Researcher: The surface in question is a patch of helices plus one short loop, mixing greasy side chains with charged ones. It belongs to the HD domain-containing protein from Bacillota, possibly a single domain of it, and the binder is a 93-residue minibinder. The structures and the verdicts here all come from computed predictions; no affinity has been measured.

Target sequence: MDCLQKIWEHPLYQEHYRKLQKLERERELCCHTLEHFLDVARLTYIYALEEGLSVSRKVIYAAGLLHDIGKDLQYTDGIPHEESSAQIAARILPDCEVSREEQEIIVDLILTHRKKKKACKARLNELFYKADKGSRNCLICPASSQCSWSDEKKNLKIHY

Starting binder sequence: SINLTLYIRWWYKLKKNEPKKFKKLKKLFKKARKTGKKKDIEKFVEYLKKLMKEYGLDVKGLDTKKLVDDLYDYFNGGTPKSFVLAMVVPFLN

Researcher: How does the starting binder cover that patch?

Modeller: Mostly with its first and last helices and the loop before the last one. On helix 1, Leu4 lies against the target's Ile88 and Arg91, and Ile8 against the target's Leu73, Ser84 and Gln87. Arg9 forms a salt bridge with the target's Asp77, and Lys15 forms one with the target's Glu83. Tyr12 covers the target loop, Gly78 to Pro80, and its side chain hydrogen-bonds to the backbone of Gly78. At the other end, the binder's Tyr74, on helix 4, rests on the target's Arg100 and hydrogen-bonds to Glu104. The binder's own Gly78 and Pro80, in a loop, also meet Arg100. On helix 5, Leu85 contacts the target's Ala90 and Gln103, while Val89 contacts Val107 and Leu111. This design is the first baseline.

Researcher: Start on helix 5. Does Leu85→Val improve binding, or is it a liability?

Modeller: Neither; it is predicted to be neutral, so the starting design remains the baseline. Leu85 loses its contacts with the target's Ala90 and Gln103, and valine makes no steady ones, perhaps because it is shorter. Elsewhere, the binder's Met87 gains contact with the target's Gln87, Ala90 and Arg91, while Pro80 loses Arg100. Those gains may offset the losses.

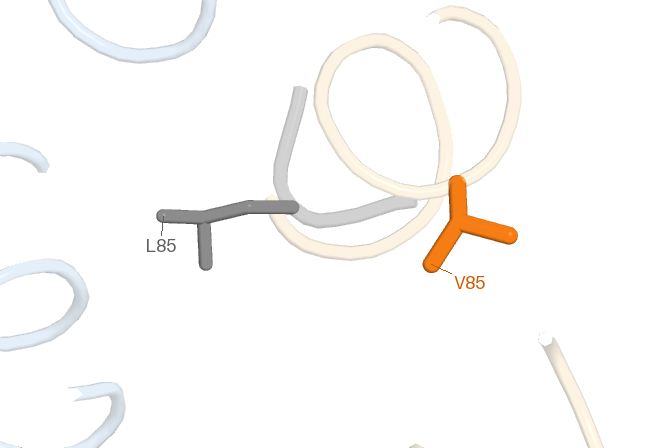
Leu85→Val, with the old side chain in gray and the new one in orange, the old binder laid onto the new pose; target residues would be blue, but none is close enough to be drawn. Only one of the repeated predictions is pictured each time, with dashes for its possible hydrogen bonds; the text goes by what most predictions agree on, which may be fewer bonds.

Researcher: Now two changes on helix 1. True or false: Tyr7→Ala/Lys15→Leu makes the binder a weaker binder of the target?

Modeller: True; it is predicted to become far weaker, and the baseline stands. In the baseline, Tyr7 only grazes the target's Gln87, whereas Lys15 holds the salt bridge with Glu83. The model finds no placement of the variant that it trusts, so there are no new contacts to read. Leucine has no charge to offer Glu83, which may be part of the problem, but the pair alone cannot divide the blame.

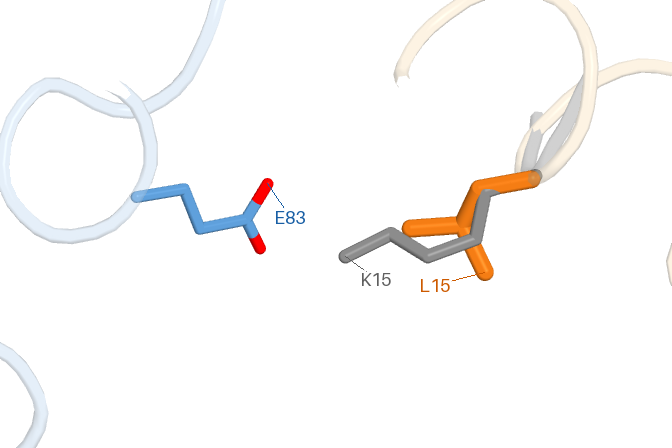
Lys15→Leu, shown with Glu83 of the target.

Researcher: On helix 4, would the Tyr74→Phe variant outperform the baseline?

Modeller: True, it is predicted to outperform it, and it becomes the new baseline. Phenylalanine still rests on the target's Arg100, and the backbone at position 74 now hydrogen-bonds to that arginine. Without tyrosine's hydroxyl, the hydrogen bond to Glu104 is gone. Around it, Trp11 gains contact with the target's Glu83, and Ala86 with Ala90 and Arg91, while Ile8 loses Ser84. The aromatic ring is evidently compatible with Arg100, but the contacts don't settle why losing a hydrogen bond comes with a better prediction.

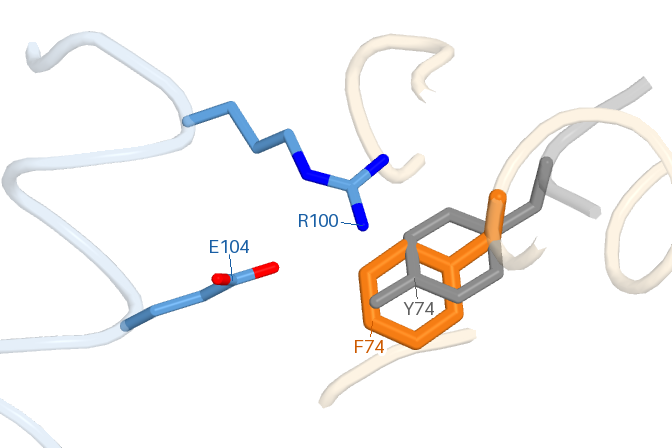
Tyr74→Phe, shown with Arg100 and Glu104 of the target.

Researcher: Back to helix 1. Is Ile8→Phe an improvement or a liability?

Modeller: It's a liability, and a large one by prediction; the Phe74 design stays as the baseline. There, Ile8 sits against the target's Leu73, Ile79 and Gln87. Phe8 keeps only Gln87, probably because its bulkier ring doesn't fit the same space. The disturbance spreads: Leu4 loses Ile88, and Phe74 loses both its contact and its backbone hydrogen bond with Arg100. New hydrogen bonds from Thr5 to the target's Arg91 and from Ser82 to Gln103, plus contact between the binder's Thr79 and Arg100, don't rescue the prediction.

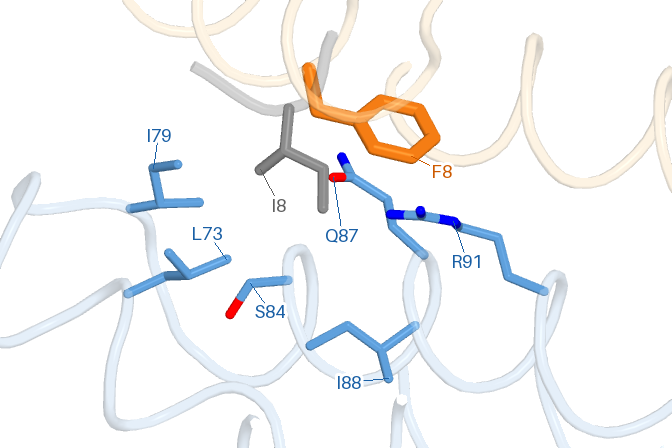
Ile8→Phe, shown with Leu73, Ile79, Ser84, Gln87, Ile88 and Arg91 of the target.

Researcher: At the same position, true or false: Ile8→Arg makes a weaker binder?

Modeller: True, much weaker as predicted, so the baseline is unchanged. Ile8 has its greasy contacts with Leu73 and Ile79, along with Gln87. With arginine there, the model can't commit to a reliable pose, so the fate of each contact is unknown. A likely reason is that a charged side chain is a poor match for the hydrophobic Leu73 and Ile79.

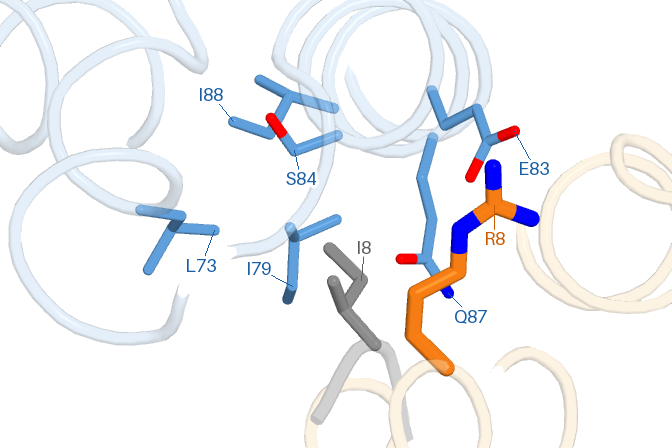
Ile8→Arg, shown with Leu73, Ile79, Glu83, Ser84, Gln87 and Ile88 of the target.

Researcher: Next to position 74 on helix 4, would a Phe75→Leu variant outperform the baseline?

Modeller: True, the prediction puts it ahead, and the baseline now carries Leu75 as well as Phe74. Neither the old phenylalanine nor the new leucine makes steady contact with the target. Both are hydrophobic, with leucine the smaller, but the interface contacts don't explain the gain.

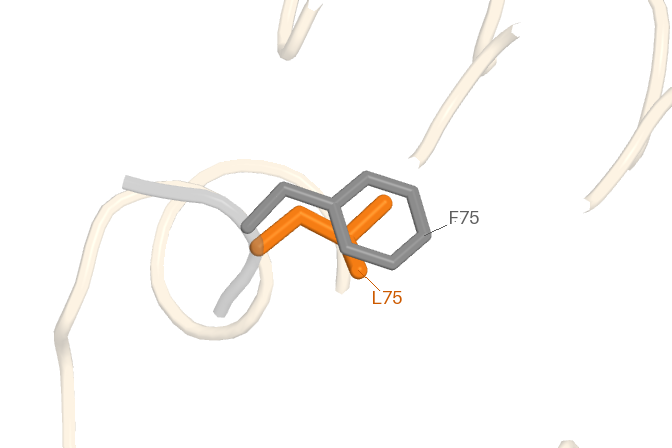
Phe75→Leu, with no target residue close enough to be drawn.

Researcher: In the loop after helix 4, does Gly77→Lys help, or is it a liability?

Modeller: Neither; the two designs are predicted to be level, and the baseline keeps Gly77. The glycine lies at the edge of the target's Arg100, and so does the lysine. Lysine and arginine are both positively charged, so the longer side chain has no obvious attraction to gain there.

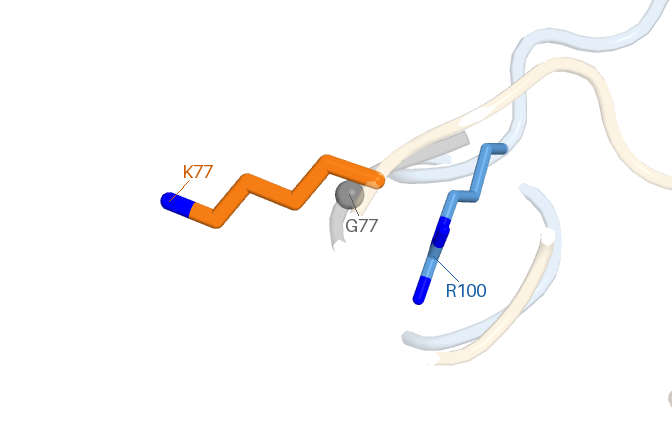
Gly77→Lys, shown with Arg100 of the target.

Researcher: Two residues along the same loop, true or false: Thr79→Ile makes the binder weaker?

Modeller: False; its predicted binding barely shifts, and the baseline keeps Thr79. The threonine has only marginal contact with the target's Arg100 and Gln103, and isoleucine has the same. Swapping a polar side chain for a greasy one probably matters little where so little is touched.

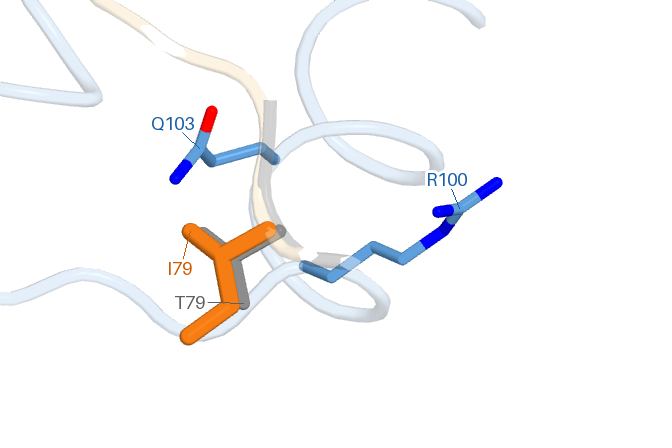
Thr79→Ile, shown with Arg100 and Gln103 of the target.

Researcher: Position 85 again, with a different side chain. Would Leu85→Ile outperform the baseline?

Modeller: False, it is predicted to underperform, so Leu85 stays. In the baseline, Leu85 sits against the target's Ala90; Ile85 has no steady contact, and Val89 loses Leu111 too. Isoleucine is the same size as leucine but branches closer to the backbone, which may suit this spot less well. Lost contact can't be the whole story, since Val85 also lost its contacts and came out level, though against an earlier baseline.

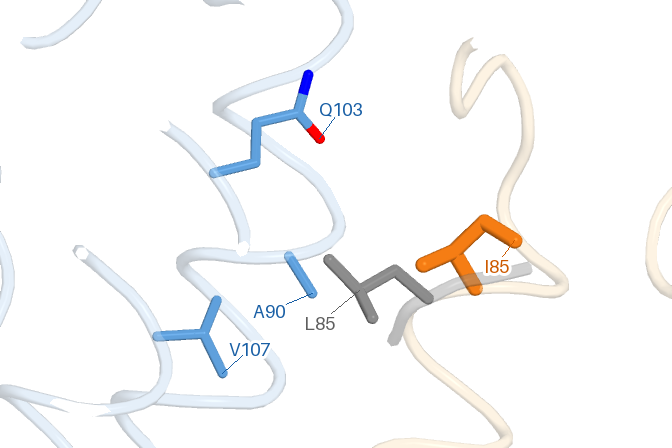
Leu85→Ile, shown with Ala90, Gln103 and Val107 of the target.

Researcher: On helix 1, is Lys15→Glu an improvement or a liability?

Modeller: It's a liability by prediction, and the baseline keeps Lys15. The lysine forms a salt bridge with the target's Glu83. The substitution puts one negative charge near another, so attraction probably gives way to repulsion.

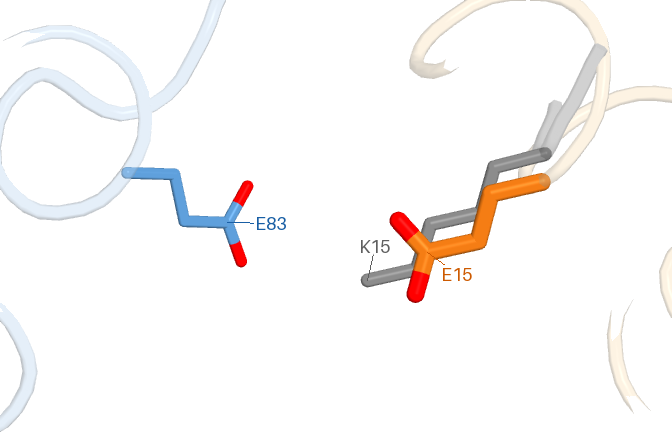
Lys15→Glu, shown with Glu83 of the target.

Researcher: Now a pair, one on helix 3 and one on helix 4. True or false: Glu42→Leu/Phe74→Tyr makes the binder weaker?

Modeller: False; it is predicted to become a stronger binder, and the baseline now has Leu42, Tyr74 and Leu75. Position 42 has no steady contact with the target before or after. Tyr74 keeps the contact and backbone hydrogen bond with Arg100 that Phe74 had, and regains the hydrogen bond to Glu104. That extra polar contact may help, but Phe74 was favored over Tyr74 in the starting design. With two substitutions made together, the gain can't be assigned to either.

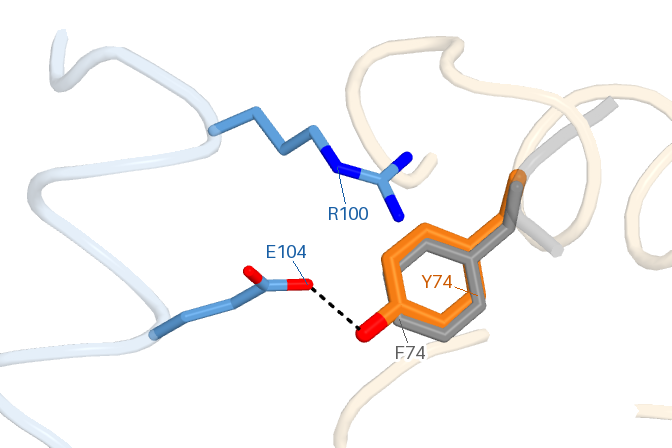
Phe74→Tyr, shown with Arg100 and Glu104 of the target.

Researcher: Another pair, in the loop and on helix 5. Would Ser82→Gly/Leu85→Ile outperform this baseline?

Modeller: False, the prediction has it falling far behind, and the baseline stands. Ser82 lies at the fringe of the target's Ala90, Arg91 and Pro94; Gly82 reaches only the edge of Arg91. Ile85 merely grazes Ala90, where Leu85 sat firmly. Tyr74 also loses its hydrogen bond to Glu104, Ala86 loses Ala90, and Val89 loses Leu111. Isoleucine at 85 was unfavorable alone in an earlier baseline, which makes it a plausible contributor, but glycine's share isn't isolated.

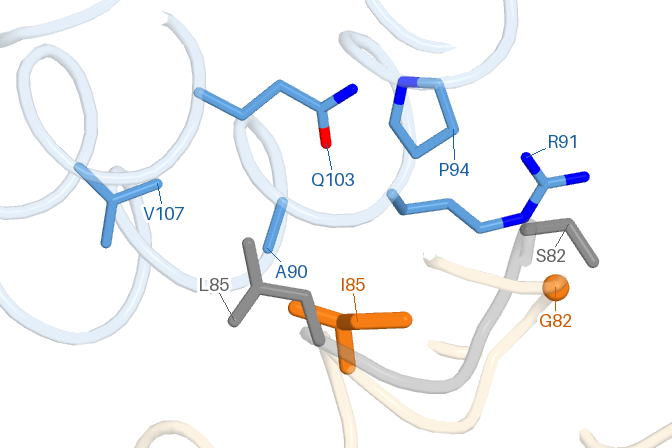
Ser82→Gly/Leu85→Ile, shown with Ala90, Arg91, Pro94, Gln103 and Val107 of the target.

Researcher: What about a loop residue away from the target: does Lys60→Ser improve binding, or is it a liability?

Modeller: It's a predicted liability, so the baseline keeps Lys60. Neither side chain makes steady contact with the target, yet the binder's pose shifts. Trp11 loses its contact with the target's Glu83 and its hydrogen bond to Gln87, and Ile8 trades Ile79 for Ser84. Leu4 gains Leu12, and Met87 gains the target's Gln87. The lost contacts fit a weaker prediction, but nothing shows how position 60 causes the shift.

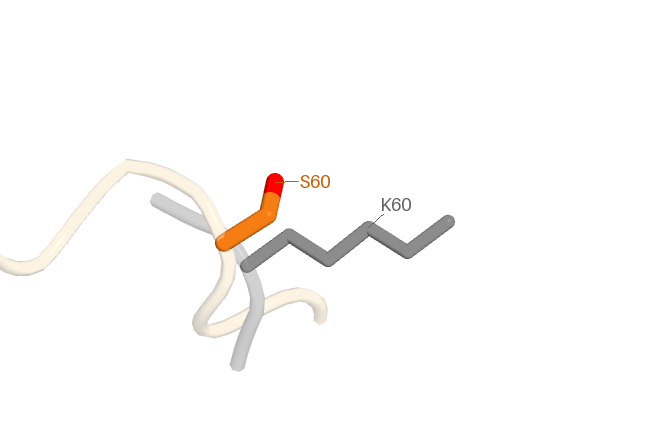
Lys60→Ser, with no target residue close enough to be drawn.

Researcher: Position 8 once more. True or false: Ile8→Leu makes the binder weaker?

Modeller: True, far weaker in the prediction, and Ile8 stays in the baseline. Leu8 contacts the target's Ser84 and Gln87 but gives up Leu73 and Ile79. Leucine is as greasy and as large as isoleucine, so the difference probably lies in its shape.

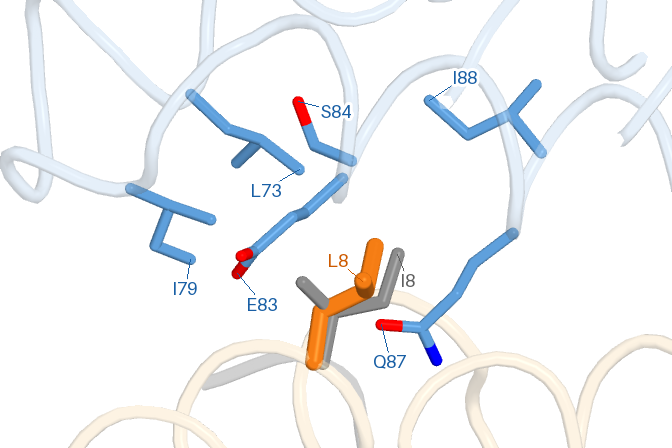
Ile8→Leu, shown with Leu73, Ile79, Glu83, Ser84, Gln87 and Ile88 of the target.

Researcher: And position 15 with no side chain to speak of: would Lys15→Gly outperform the baseline?

Modeller: False, it is expected to underperform badly, so Lys15 remains. Glycine makes no steady contact, and the salt bridge with the target's Glu83 disappears. Trp11 also loses its hydrogen bond to Gln87. The simplest inference is that Glu83 is left without its charged partner.

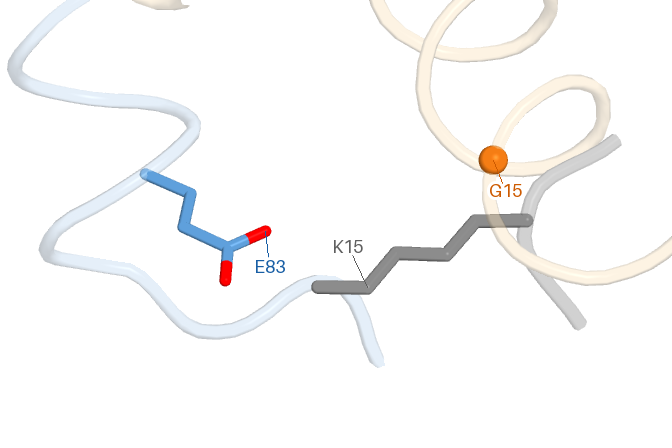
Lys15→Gly, shown with Glu83 of the target.

Researcher: Position 60 returns, paired with a residue just before helix 1. Is Asn3→Ser/Lys60→Ser an improvement or a liability?

Modeller: Neither; it is predicted to be neutral, and the baseline is unchanged. None of the side chains involved, old or new, has steady contact with the target. Lys60→Ser alone looked unfavorable against this same baseline, so Asn3→Ser may compensate, but the contacts give no reason for it.

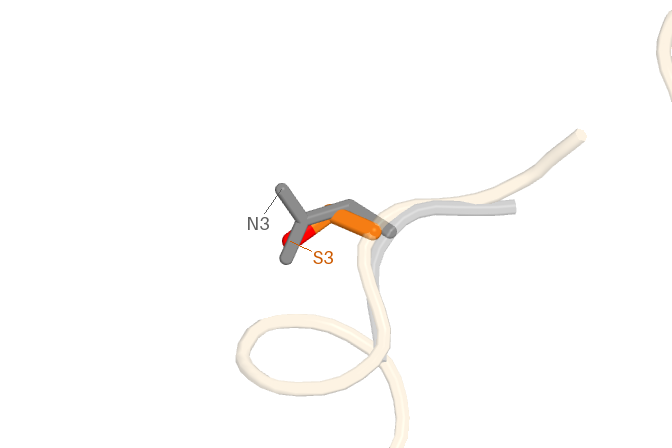
Asn3→Ser, with no target residue close enough to be drawn.

Researcher: One more pair, on helices 1 and 5. True or false: Ile8→Met/Leu85→Val makes the binder weaker?

Modeller: True, it is predicted to become far weaker, and the baseline holds. Met8 touches the target's Leu73, Ser84, Gln87 and Ile88, but not Ile79, which Ile8 does reach. Val85 still contacts Ala90. Elsewhere, Tyr74 loses its hydrogen bond to Glu104, Pro80 loses Gln103, and Ala86 loses Ala90. Methionine's longer, more flexible chain may be a poor substitute for isoleucine, though the pair doesn't isolate it.

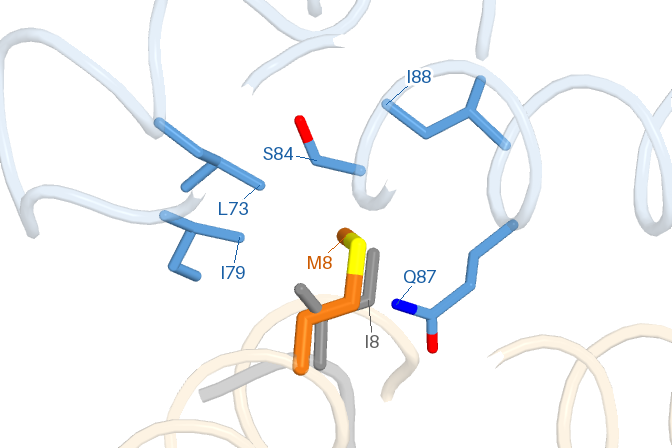
Ile8→Met, shown with Leu73, Ile79, Ser84, Gln87 and Ile88 of the target.

Researcher: So which design is the overall best?

Modeller: The one with Leu42, Tyr74 and Leu75, predicted to be far better than the start. Position 74 has gone from tyrosine to phenylalanine and back, so the net changes are only Glu42→Leu and Phe75→Leu.

Final binder sequence: SINLTLYIRWWYKLKKNEPKKFKKLKKLFKKARKTGKKKDILKFVEYLKKLMKEYGLDVKGLDTKKLVDDLYDYLNGGTPKSFVLAMVVPFLN

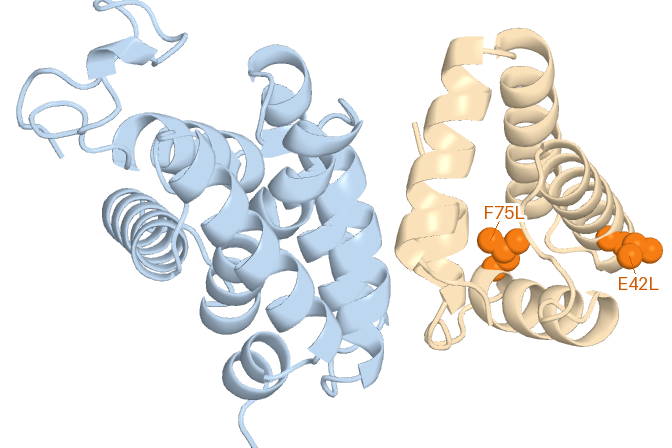
The whole final complex, with the target in pale blue, the binder in pale orange, and the side chains that differ from the start as orange spheres.

Researcher: What, then, does this target want from a binder?

Modeller: The predictions favor isoleucine at position 8, against the target's Leu73, Ile79 and Gln87. Phenylalanine, arginine and leucine there are all heavily disfavored, as is methionine in its one pairing, and no variant with a readable pose keeps Ile79. Being greasy isn't enough; shape seems to matter.

Position 15 wants a positive charge facing Glu83. Glutamate and glycine are both disfavored there, and so is leucine, though only alongside Tyr7→Ala. Arg9, paired with Asp77, and Tyr12, over the target loop, look like the same kind of anchor, but no substitution tests them.

Position 74 wants an aromatic ring against Arg100. Whether tyrosine's hydroxyl helps appears to depend on the rest of the design. At position 85, leucine is the safest choice against Ala90: isoleucine is disfavored, while valine alone is neutral in the starting design. Loop positions 77 and 79 tolerate the changes tried, so they offer little to gain.

Researcher: And away from the interface?

Modeller: Don't ignore it. Leu75 is favored without touching the target, and Leu42 arrives in a favorable pair, its own share unknown. Lys60→Ser is disfavored alone but neutral with Asn3→Ser. The predictions favor keeping the Ile8 and Lys15 contacts intact and looking for gains in the supporting parts of the binder, even where the contacts can't say why they help.